Researcher: The target is a UspA domain-containing protein: MAFKTLFLAHAPDADKEKHRSVIETKMYRLFSVVVKNQEEALEVCSDFVKKENIDSILLCPGFTNNDVGEIARSAGKNVAVSVARGDGPSSKVSLEARKREGYLSKRTKD

The starting binder is a nanobody: QVQLQESGGGLVQAGGSLRLSCAASGITLSDYNSAWYRQTPGKQRERIAIIFLTDLIRYVDSVKGRFTISRDDAKNTMYLQMNSLIPEDTAVYYCNLGFSTYLEYESFWGRGTQVTVSS

Modelled complex:
């Protein structure tokens, strides 16, 4: 029917039940969900893999190598997992923006 | 009609063990994430163990190594084996089945079973 991707990003104030969207074409369906942490990411991945039969998961740079490994193992061999990695020259720009907005001080809040 | 019924709660001395069961009817366990929560008076209900739909198992740190979640799909029942119990484990324990996707949200709760751990 369509190629389906789940995109995950982090925000310390995320509510995974509210901060979600879908973009569709005839051939493509992109689900987006913003999560607080790895536990929520695993939960969202589990639900979408099994209930939406997604073909791929795309992860923002905030996911560590261990986080990516957990998601890939949980999603199984029939779901592609890709990670956007920060480019060295741009990493400082992104970090400064996140510091400005208080991301690091709020990351562990429920 | 969907029903989740917990059993196996009760009074136990510190250091003891209990096995909780949650029997499901009107619903198939393997179609949902299977979880145990607990709640003490005046506090929010806390998820302590889950089997995700992908079969990944996760625990909160306070029970890791002591509690084991499992399920038997043929019996449509999930379990929580609780070992090395401490007074802080005293709570009402609830089983939960659920998932959430873009267009669908489902969550079903049992009635709860009291666990009391005496020193």
């Amino acid at each position: 029917m369509a190629f389906k991707t789940l995109f995950l990003a982090h925000a310390p104030d995320a509510d995974k039940e509210k901060h979600r969207s879908v973009i569709e074409t005839k051939m493509y369906r992109l689900f987006s969900v913003v999560v607080k942490n790895q536990e929520e990411a695993l939960e969202v991945c589990s639900d979408f893999v099994k209930k939406e039969n997604i073909d791929s998961i795309l992860l923002c740079p905030g996911f560590t190598n261990n986080d990516v490994g957990e998601i890939a193992r949980s999603a199984g061999k029939n779901v592609a997992v890709s990670v956007a990695r920060g480019d060295g020259p741009s990493s400082k720009v992104s970090l400064e923006a996140r510091k400005r907005e208080g991301y690091l001080s709020k990351r562990t809040k429920d | 009609q969907v029903q989740l019924q917990e059993s196996g709660g009760g009074l136990v001395q510190a250091g003891g063990s209990l096995r909780l069961s949650c029997a499901a009817s009107g619903i198939t366990l393997s179609d949902y994430n299977s979880a145990w929560y607990r709640q003490t008076p005046g506090k929010q209900r806390e998820r302590i163990a889950i089997i995700f739909l992908t079969d990944l198992i996760r625990y909160v740190d306070s029970v890791k190594g002591r509690f084991t979640i499992s399920r038997d799909d043929a019996k449509n029942t999930m379990y929580l084996q609780m070992n090395s119990l401490i007074p802080e484990d005293t709570a009402v324990y609830y089983c939960n089945l659920g998932f959430s996707t873009y267009l669908e949200y489902e969550s079903f709760w049992g009635r709860g079973t009291q666990v009391t751990v005496s020193s």

Where do they meet?

Modeller: Mainly along the target helix spanning Glu39 to Glu52, flanked by Glu70 and Ser74 on another helix, strand residues Arg20, Ser21, Val22 and Phe31, and loop residue Glu17. The binder uses its three CDR loops and framework Arg47. Numbering is sequential along each chain, not by antibody convention. All structures and effects here are computed predictions, without experimental confirmation.

Researcher: How does Tyr105Arg in CDR3 affect recognition of the target?

Modeller: The tyrosine only grazes target Glu17. Predicted recognition improves, making this variant the baseline, the design that further replacements build on. Arginine forms a salt bridge with Glu17 and hydrogen-bonds to its backbone, apparently outweighing the nearby positive charge of target Arg20.

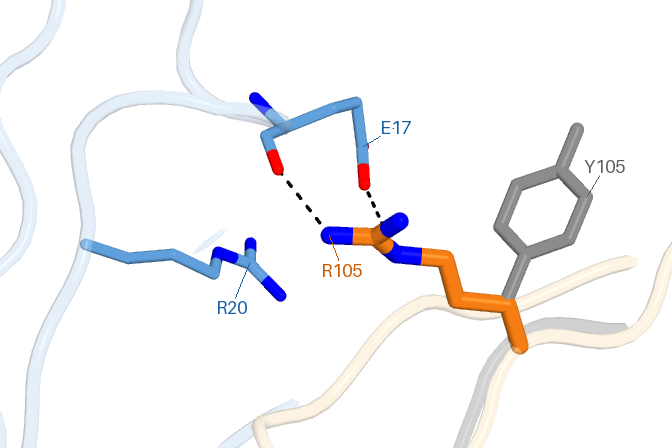
Tyr105Arg, with the old side chain gray, the new one orange, and target Glu17 and Arg20 blue. Dashes in these pictures mark polar contacts in a single prediction; the text follows the consensus of the predictions, so the two can differ.

Researcher: Quick check on Leu29Ile in CDR1: gain, loss, or wash?

Modeller: Leu29 has no stable contact with the target. A predicted wash, so leucine stays. Isoleucine makes none either, which probably explains it.

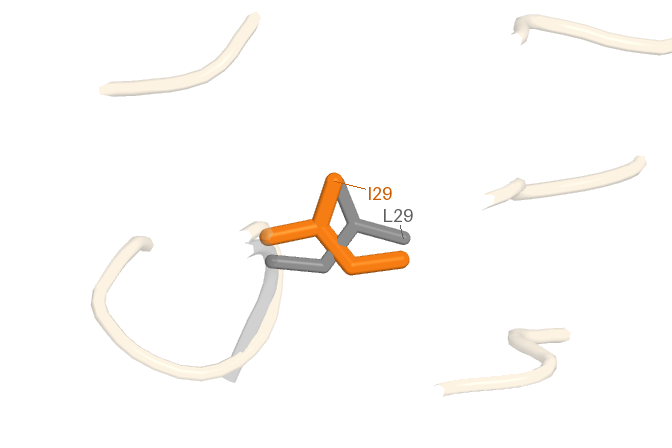
Leu29Ile, with no target residue near enough to draw.

Researcher: Should I expect Leu56Lys in CDR2 to leave binding intact, or change it?

Modeller: Leu56 rests against target Leu42 and Ser74. Expect a change, much for the worse. Lysine merely brushes Ser74, and binder Thr54 and Arg58 lose some packing too. A charged tip probably suits the greasy Leu42 surface poorly.

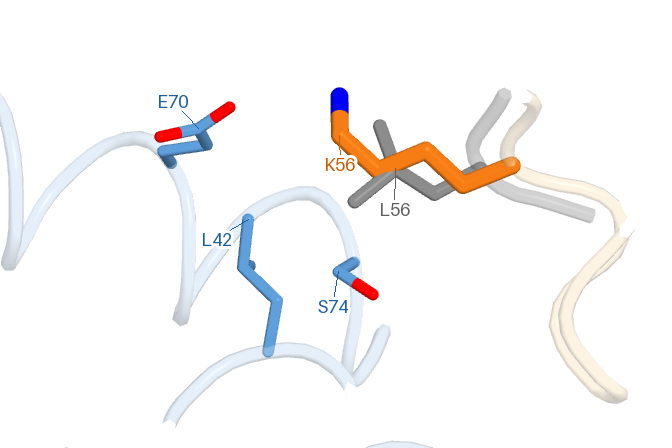
Leu56Lys beside target Leu42, Glu70 and Ser74.

Researcher: Weaker or stronger: the binder with Gly98Arg in CDR3?

Modeller: Gly98 has no lasting target contact. Stronger, by prediction, and this becomes the baseline. Arginine reaches target Glu43, and that salt bridge seems to outweigh both the like charge of target Lys16 and some lost packing by binder Thr101 and Arg105.

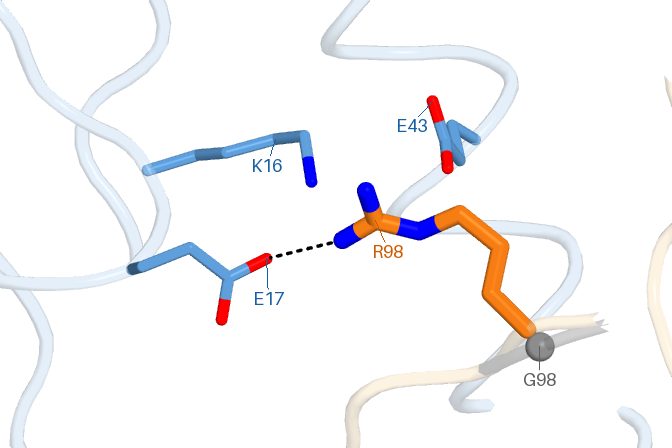
Gly98Arg with target Lys16, Glu17 and Glu43.

Researcher: On this baseline, should Leu29Ile go into the affinity-maturation round?

Modeller: Leu29 still lies off the interface. Optional; predicted binding seems unaffected, and the baseline stands. Isoleucine again finds no partner.

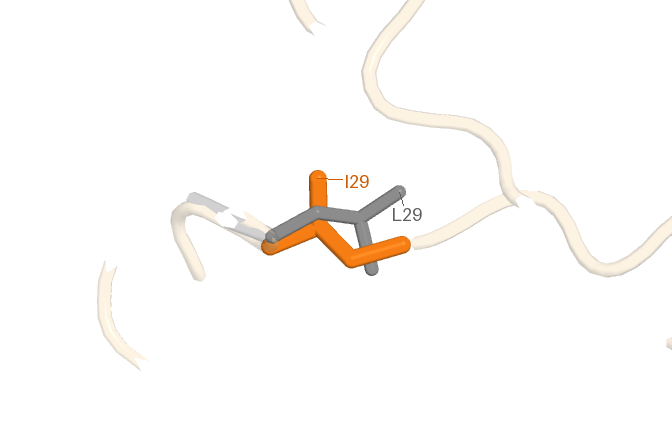
Leu29Ile, with no target residue in drawing range.

Researcher: What does Asn33Asp/Ile50Leu/Phe52Tyr/Tyr102His do to recognition?

Modeller: Asn33 in CDR1 hydrogen-bonds to target Ser46 and Asp47. In CDR2, Ile50 skims target Glu39 and Phe52 covers Leu42, Glu43 and Ser46. Tyr102 in CDR3 lies on target Ser21, Val22, Phe31 and Phe48.

Predicted recognition suffers badly. The pose shifts and Leu50 loses touch, though both new rings keep their partners. Asp33 trades hydrogen bonds for a negative charge near target Glu43 and Asp47, a plausible cause that this combination cannot isolate.

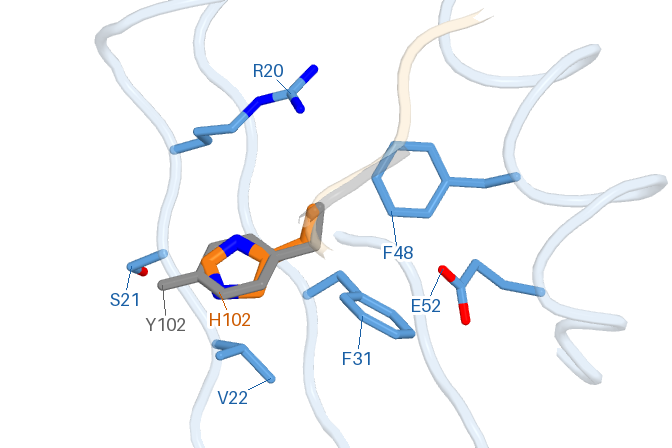
Tyr102His among target Ser21, Val22, Phe31 and Phe48.

Researcher: Thr54Gly in CDR2: gain, loss, or wash?

Modeller: Thr54 makes a backbone hydrogen bond to target Ser46, hydrogen-bonds to Ser74, and packs against both and Lys50. A large predicted loss. Glycine keeps only a glancing contact with Lys50, and binder Asn33 loses its bond to Ser46. Threonine probably braces this loop between the helices.

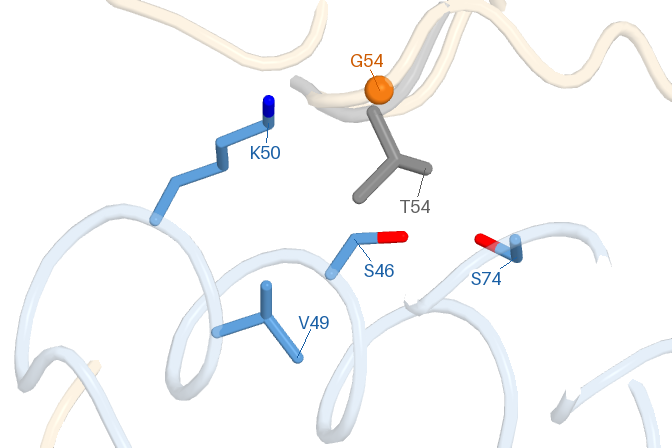
Thr54Gly with target Ser46, Val49, Lys50 and Ser74.

Researcher: Should Leu29Ile/Leu56Met/Leu103Gly/Ser107Asn leave binding intact, or change it?

Modeller: Of these, only Leu56 engages the target, now at Leu42. Expect a change for the better; all four enter the baseline. Methionine spans target Leu42, Glu70 and Ser74, Gly103 in CDR3 grazes Glu52, and the others make no stable contact. Methionine's flexible, nonpolar reach may help, but its share is not isolated.

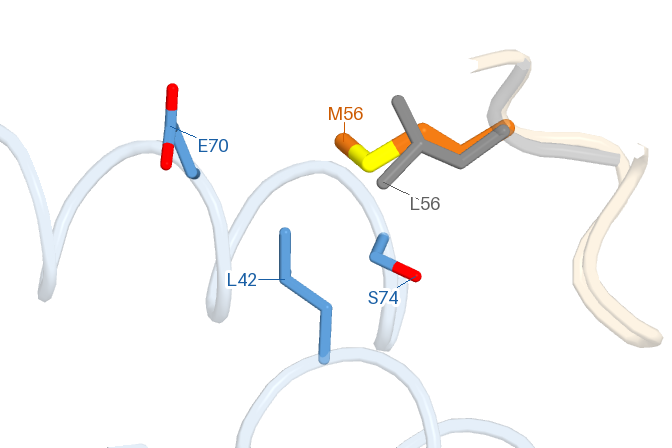
Leu56Met beside target Leu42, Glu70 and Ser74.

Researcher: Weaker or stronger with Ser34Val/Asp55Gly/Met56Leu/Gly103Leu?

Modeller: Ser34 in CDR1 and Asp55 in CDR2 lack target partners, while Met56 and Gly103 sit as just described. Weaker, in the model. Leu56 gives up target Glu70, Leu103 still skims Glu52, and Val34 and Gly55 engage nothing. That fits a role for methionine, although altered loop shape could also matter.

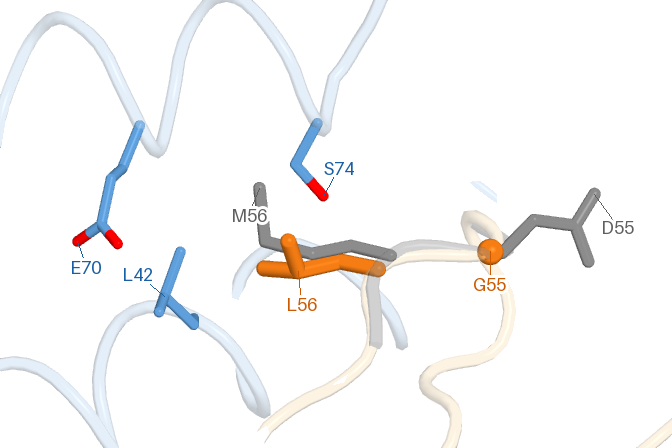
Met56Leu/Asp55Gly with target Leu42, Glu70 and Ser74.

Researcher: Should Phe99Ile in CDR3 go into affinity maturation?

Modeller: Phe99 leans on target Lys51. No; it is predicted to undermine binding severely. Isoleucine touches both Asp47 and Lys51, but binder Asn33 and Leu53 each lose an interaction with target Ser46. The ring may support the neighbouring loops.

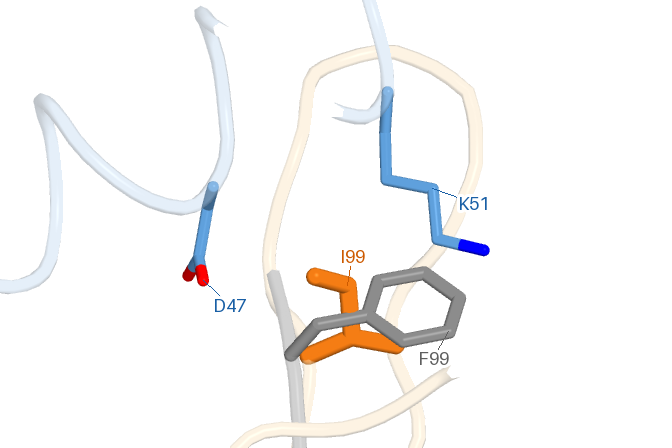
Phe99Ile beside target Asp47 and Lys51.

Researcher: How is recognition affected by Leu53Trp/Phe99Lys/Ser100Lys/Thr101Ile?

Modeller: Leu53 in CDR2 contacts target Ser46, Lys50 and Lys51, the last shared with Phe99. In CDR3, Ser100 hydrogen-bonds to target Glu17, Arg20 and Asp47, and Thr101 to Arg20 and Glu52.

Predicted recognition suffers greatly. The binder cannot be placed reliably, so no new contacts can explain why.

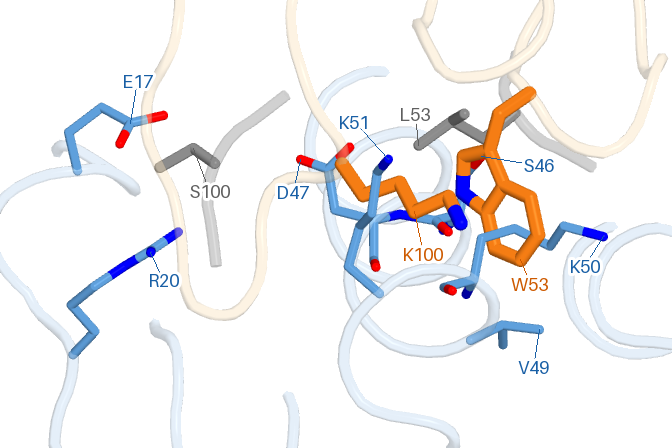
Leu53Trp/Ser100Lys laid onto the baseline pose, near target Glu17, Arg20, Ser46, Asp47, Lys50 and Lys51.

Researcher: Leu53Phe alone: gain, loss, or wash?

Modeller: Leu53 nestles against target Ser46, Lys50 and Lys51, with a backbone hydrogen bond to Ser46. A large computed loss. Phenylalanine keeps that bond but shifts its packing from Ser46 to Asp47, and binder Thr54 loses its backbone bond to Ser46. The bulkier ring probably unseats the loop.

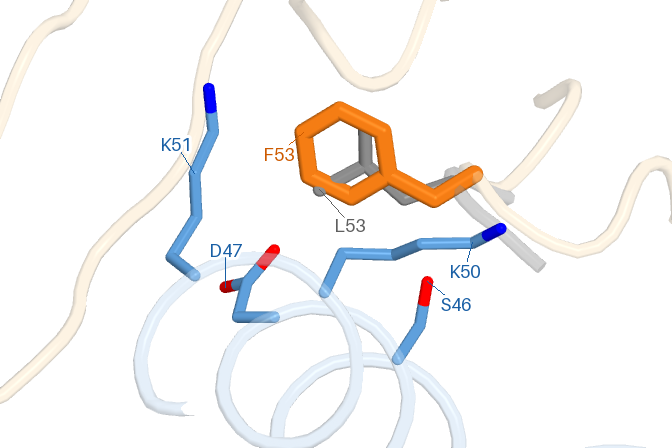
Leu53Phe with target Ser46, Asp47, Lys50 and Lys51.

Researcher: Should I expect Ser100Tyr to preserve binding, or change it?

Modeller: Ser100 hydrogen-bonds to target Glu17 and Arg20, with a backbone bond to Asp47. Expect binding to stay intact; the baseline keeps serine. Tyrosine retains the Asp47 bond, lies against Glu17 and Arg20, and bonds to Glu17's backbone, apparently an even trade.

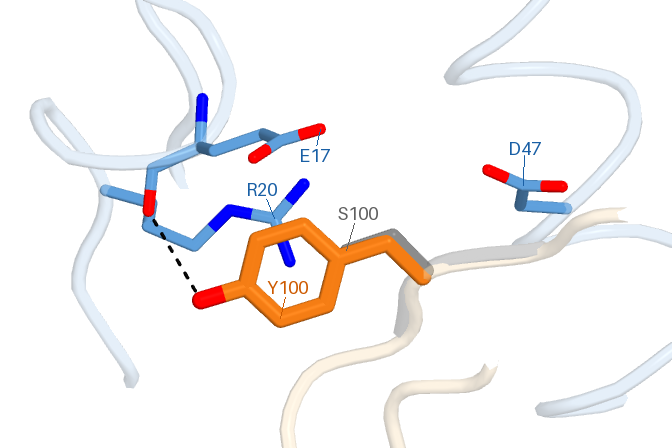
Ser100Tyr beside target Glu17, Arg20 and Asp47.

Researcher: Weaker or stronger with Thr54Asn?

Modeller: Thr54 currently fits among target Ser46, Val49, Lys50 and Ser74. Much weaker, by prediction. Asparagine still bonds to Ser46 and to Ser74, now through the latter's backbone, but packs only against Ser46. As with glycine, threonine's compact, branched shape seems to be missed.

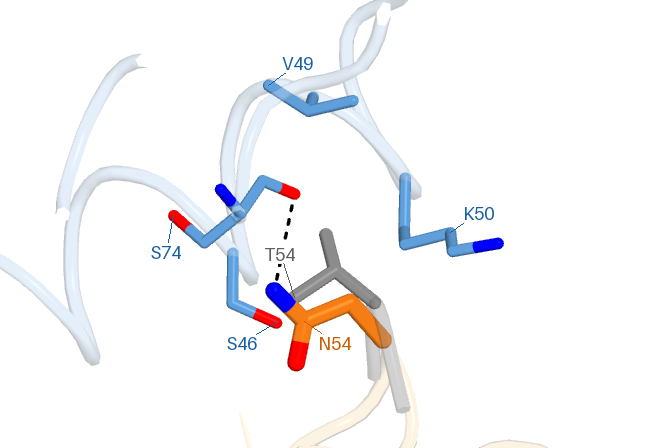
Thr54Asn with target Ser46, Val49, Lys50 and Ser74.

Researcher: Does Thr54Ser/Ser100Ala/Thr101Val/Arg105Ile belong in the maturation round?

Modeller: Thr54, Ser100 and Thr101 hold the hydrogen bonds described, while Arg105 now only brushes target Glu17. No; it seems to undermine modelled binding. Ser54 retains only target Ser74, Ala100 loses the bonds to Glu17 and Arg20, and Val101 the bond to Glu52. Ile105 packs against Glu17, which also gains a salt bridge from binder Arg98. Lost hydrogen bonding may be responsible, though no replacement can be singled out.

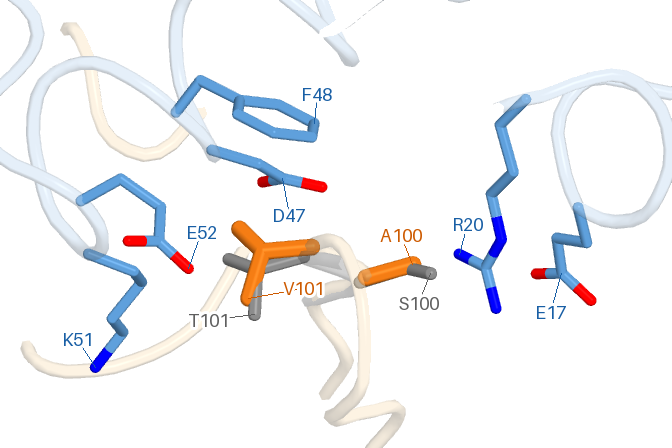
Ser100Ala/Thr101Val among target Glu17, Arg20, Asp47, Phe48, Lys51 and Glu52.

Researcher: Help me understand the effect of Asp31Val/Asn33Ser/Met56Thr/Ser100Thr on recognition.

Modeller: Asp31 in CDR1 has a backbone bond to target Lys51. Asn33 bonds to target Ser46 and Asp47, Met56 covers Leu42, Glu70 and Ser74, and Ser100 links Glu17, Arg20 and Asp47.

Predicted recognition suffers. Val31 keeps its bond, but Ser33 scarcely reaches Asp47, Thr56 only bonds to Ser74, and Thr100 loses Arg20. Binder Leu53 and Thr54 also lose their backbone bonds to Ser46, suggesting a broadly loosened grip.

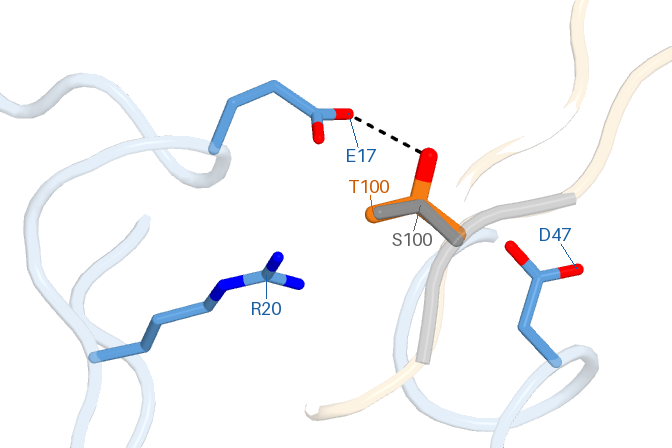
Ser100Thr beside target Glu17, Arg20 and Asp47.

Researcher: Quick check on Phe99Leu: gain, loss, or wash?

Modeller: Phe99 rests on target Lys51. A large predicted loss. Leucine contacts Asp47 and Lys51, yet the same Ser46 interactions vanish as with isoleucine, along with binder Asp31's bond to Lys51. Hydrophobicity alone apparently cannot replace the ring.

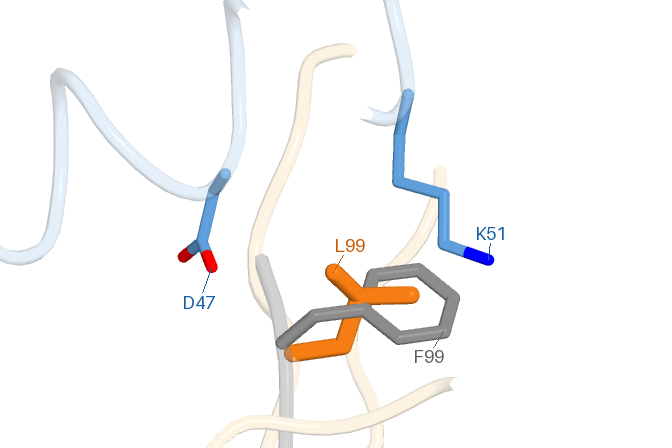
Phe99Leu beside target Asp47 and Lys51.

Researcher: Would Arg58Lys/Arg98Tyr/Ser100Asn/Arg105Ile leave binding intact, or change it?

Modeller: Arg58 in CDR2 forms salt bridges with target Glu39 and Glu70 and lies against Leu42. Arg98 pairs with target Glu43, Ser100 bonds as before, and Arg105 grazes Glu17.

Expect a change, far for the worse. Lys58 keeps only Glu70, and Tyr98 swaps its salt bridge for packing and hydrogen bonds to target Lys16 and Glu17. Asn100 preserves serine's bonds, while Ile105 disengages. Reduced charge pairing is a likely, though unisolated, cause.

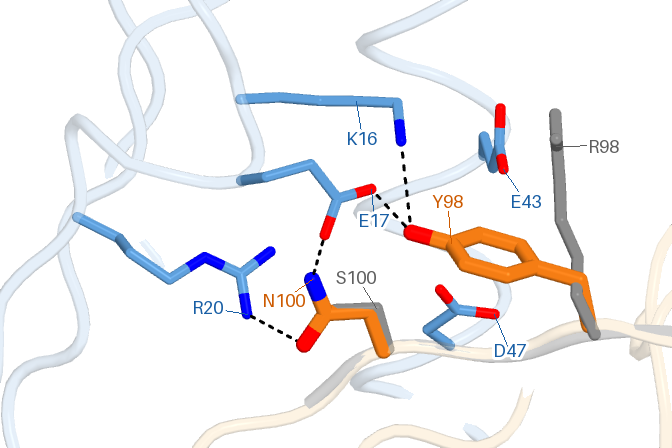
Arg98Tyr/Ser100Asn with target Lys16, Glu17, Arg20, Glu43 and Asp47.

Researcher: Which design comes out best overall?

Modeller: The baseline carrying Leu29Ile/Leu56Met/Gly98Arg/Leu103Gly/Tyr105Arg/Ser107Asn, predicted to bind far better than the start, with a confidently modelled interface: QVQLQESGGGLVQAGGSLRLSCAASGITISDYNSAWYRQTPGKQRERIAIIFLTDMIRYVDSVKGRFTISRDDAKNTMYLQMNSLIPEDTAVYYCNLRFSTYGERENFWGRGTQVTVSS

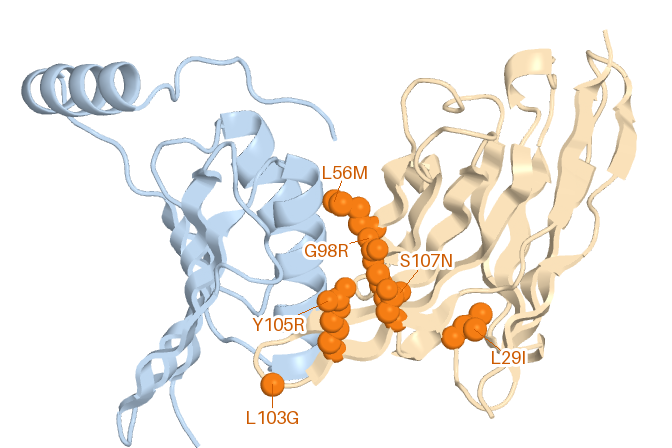
The final complex, target pale blue and binder pale orange, with side chains that differ from the start as orange spheres.

Researcher: What does this target want from a binder?

Modeller: The predictions favor arginines facing its glutamates: binder Arg47, Arg58 and Arg98 around target Glu39, Glu43 and Glu70. Arg105 near target Glu17 also helps when introduced, although its contact later fades.

Along the main helix, they favor a close fit: neutral, hydrogen-bonding Asn33, aromatic Phe52 and Phe99, aliphatic Leu53, and small, branched Thr54. Position 56 suits a nonpolar chain, with methionine favored only as part of a combination. In CDR3, Thr101 supplies hydrogen bonds and Tyr102 covers the strands, while position 100 accepts serine or tyrosine. Off the interface, position 29 takes leucine or isoleucine equally.

They argue against lysine at 56, a bulky ring at 53, glycine or asparagine at 54, and aliphatic substitutes at 99. Less certainly, avoid an acid at 33 or stripping out the arginines. Above all, they favor preserving the network around target Ser46, which even conservative replacements nearby can disturb.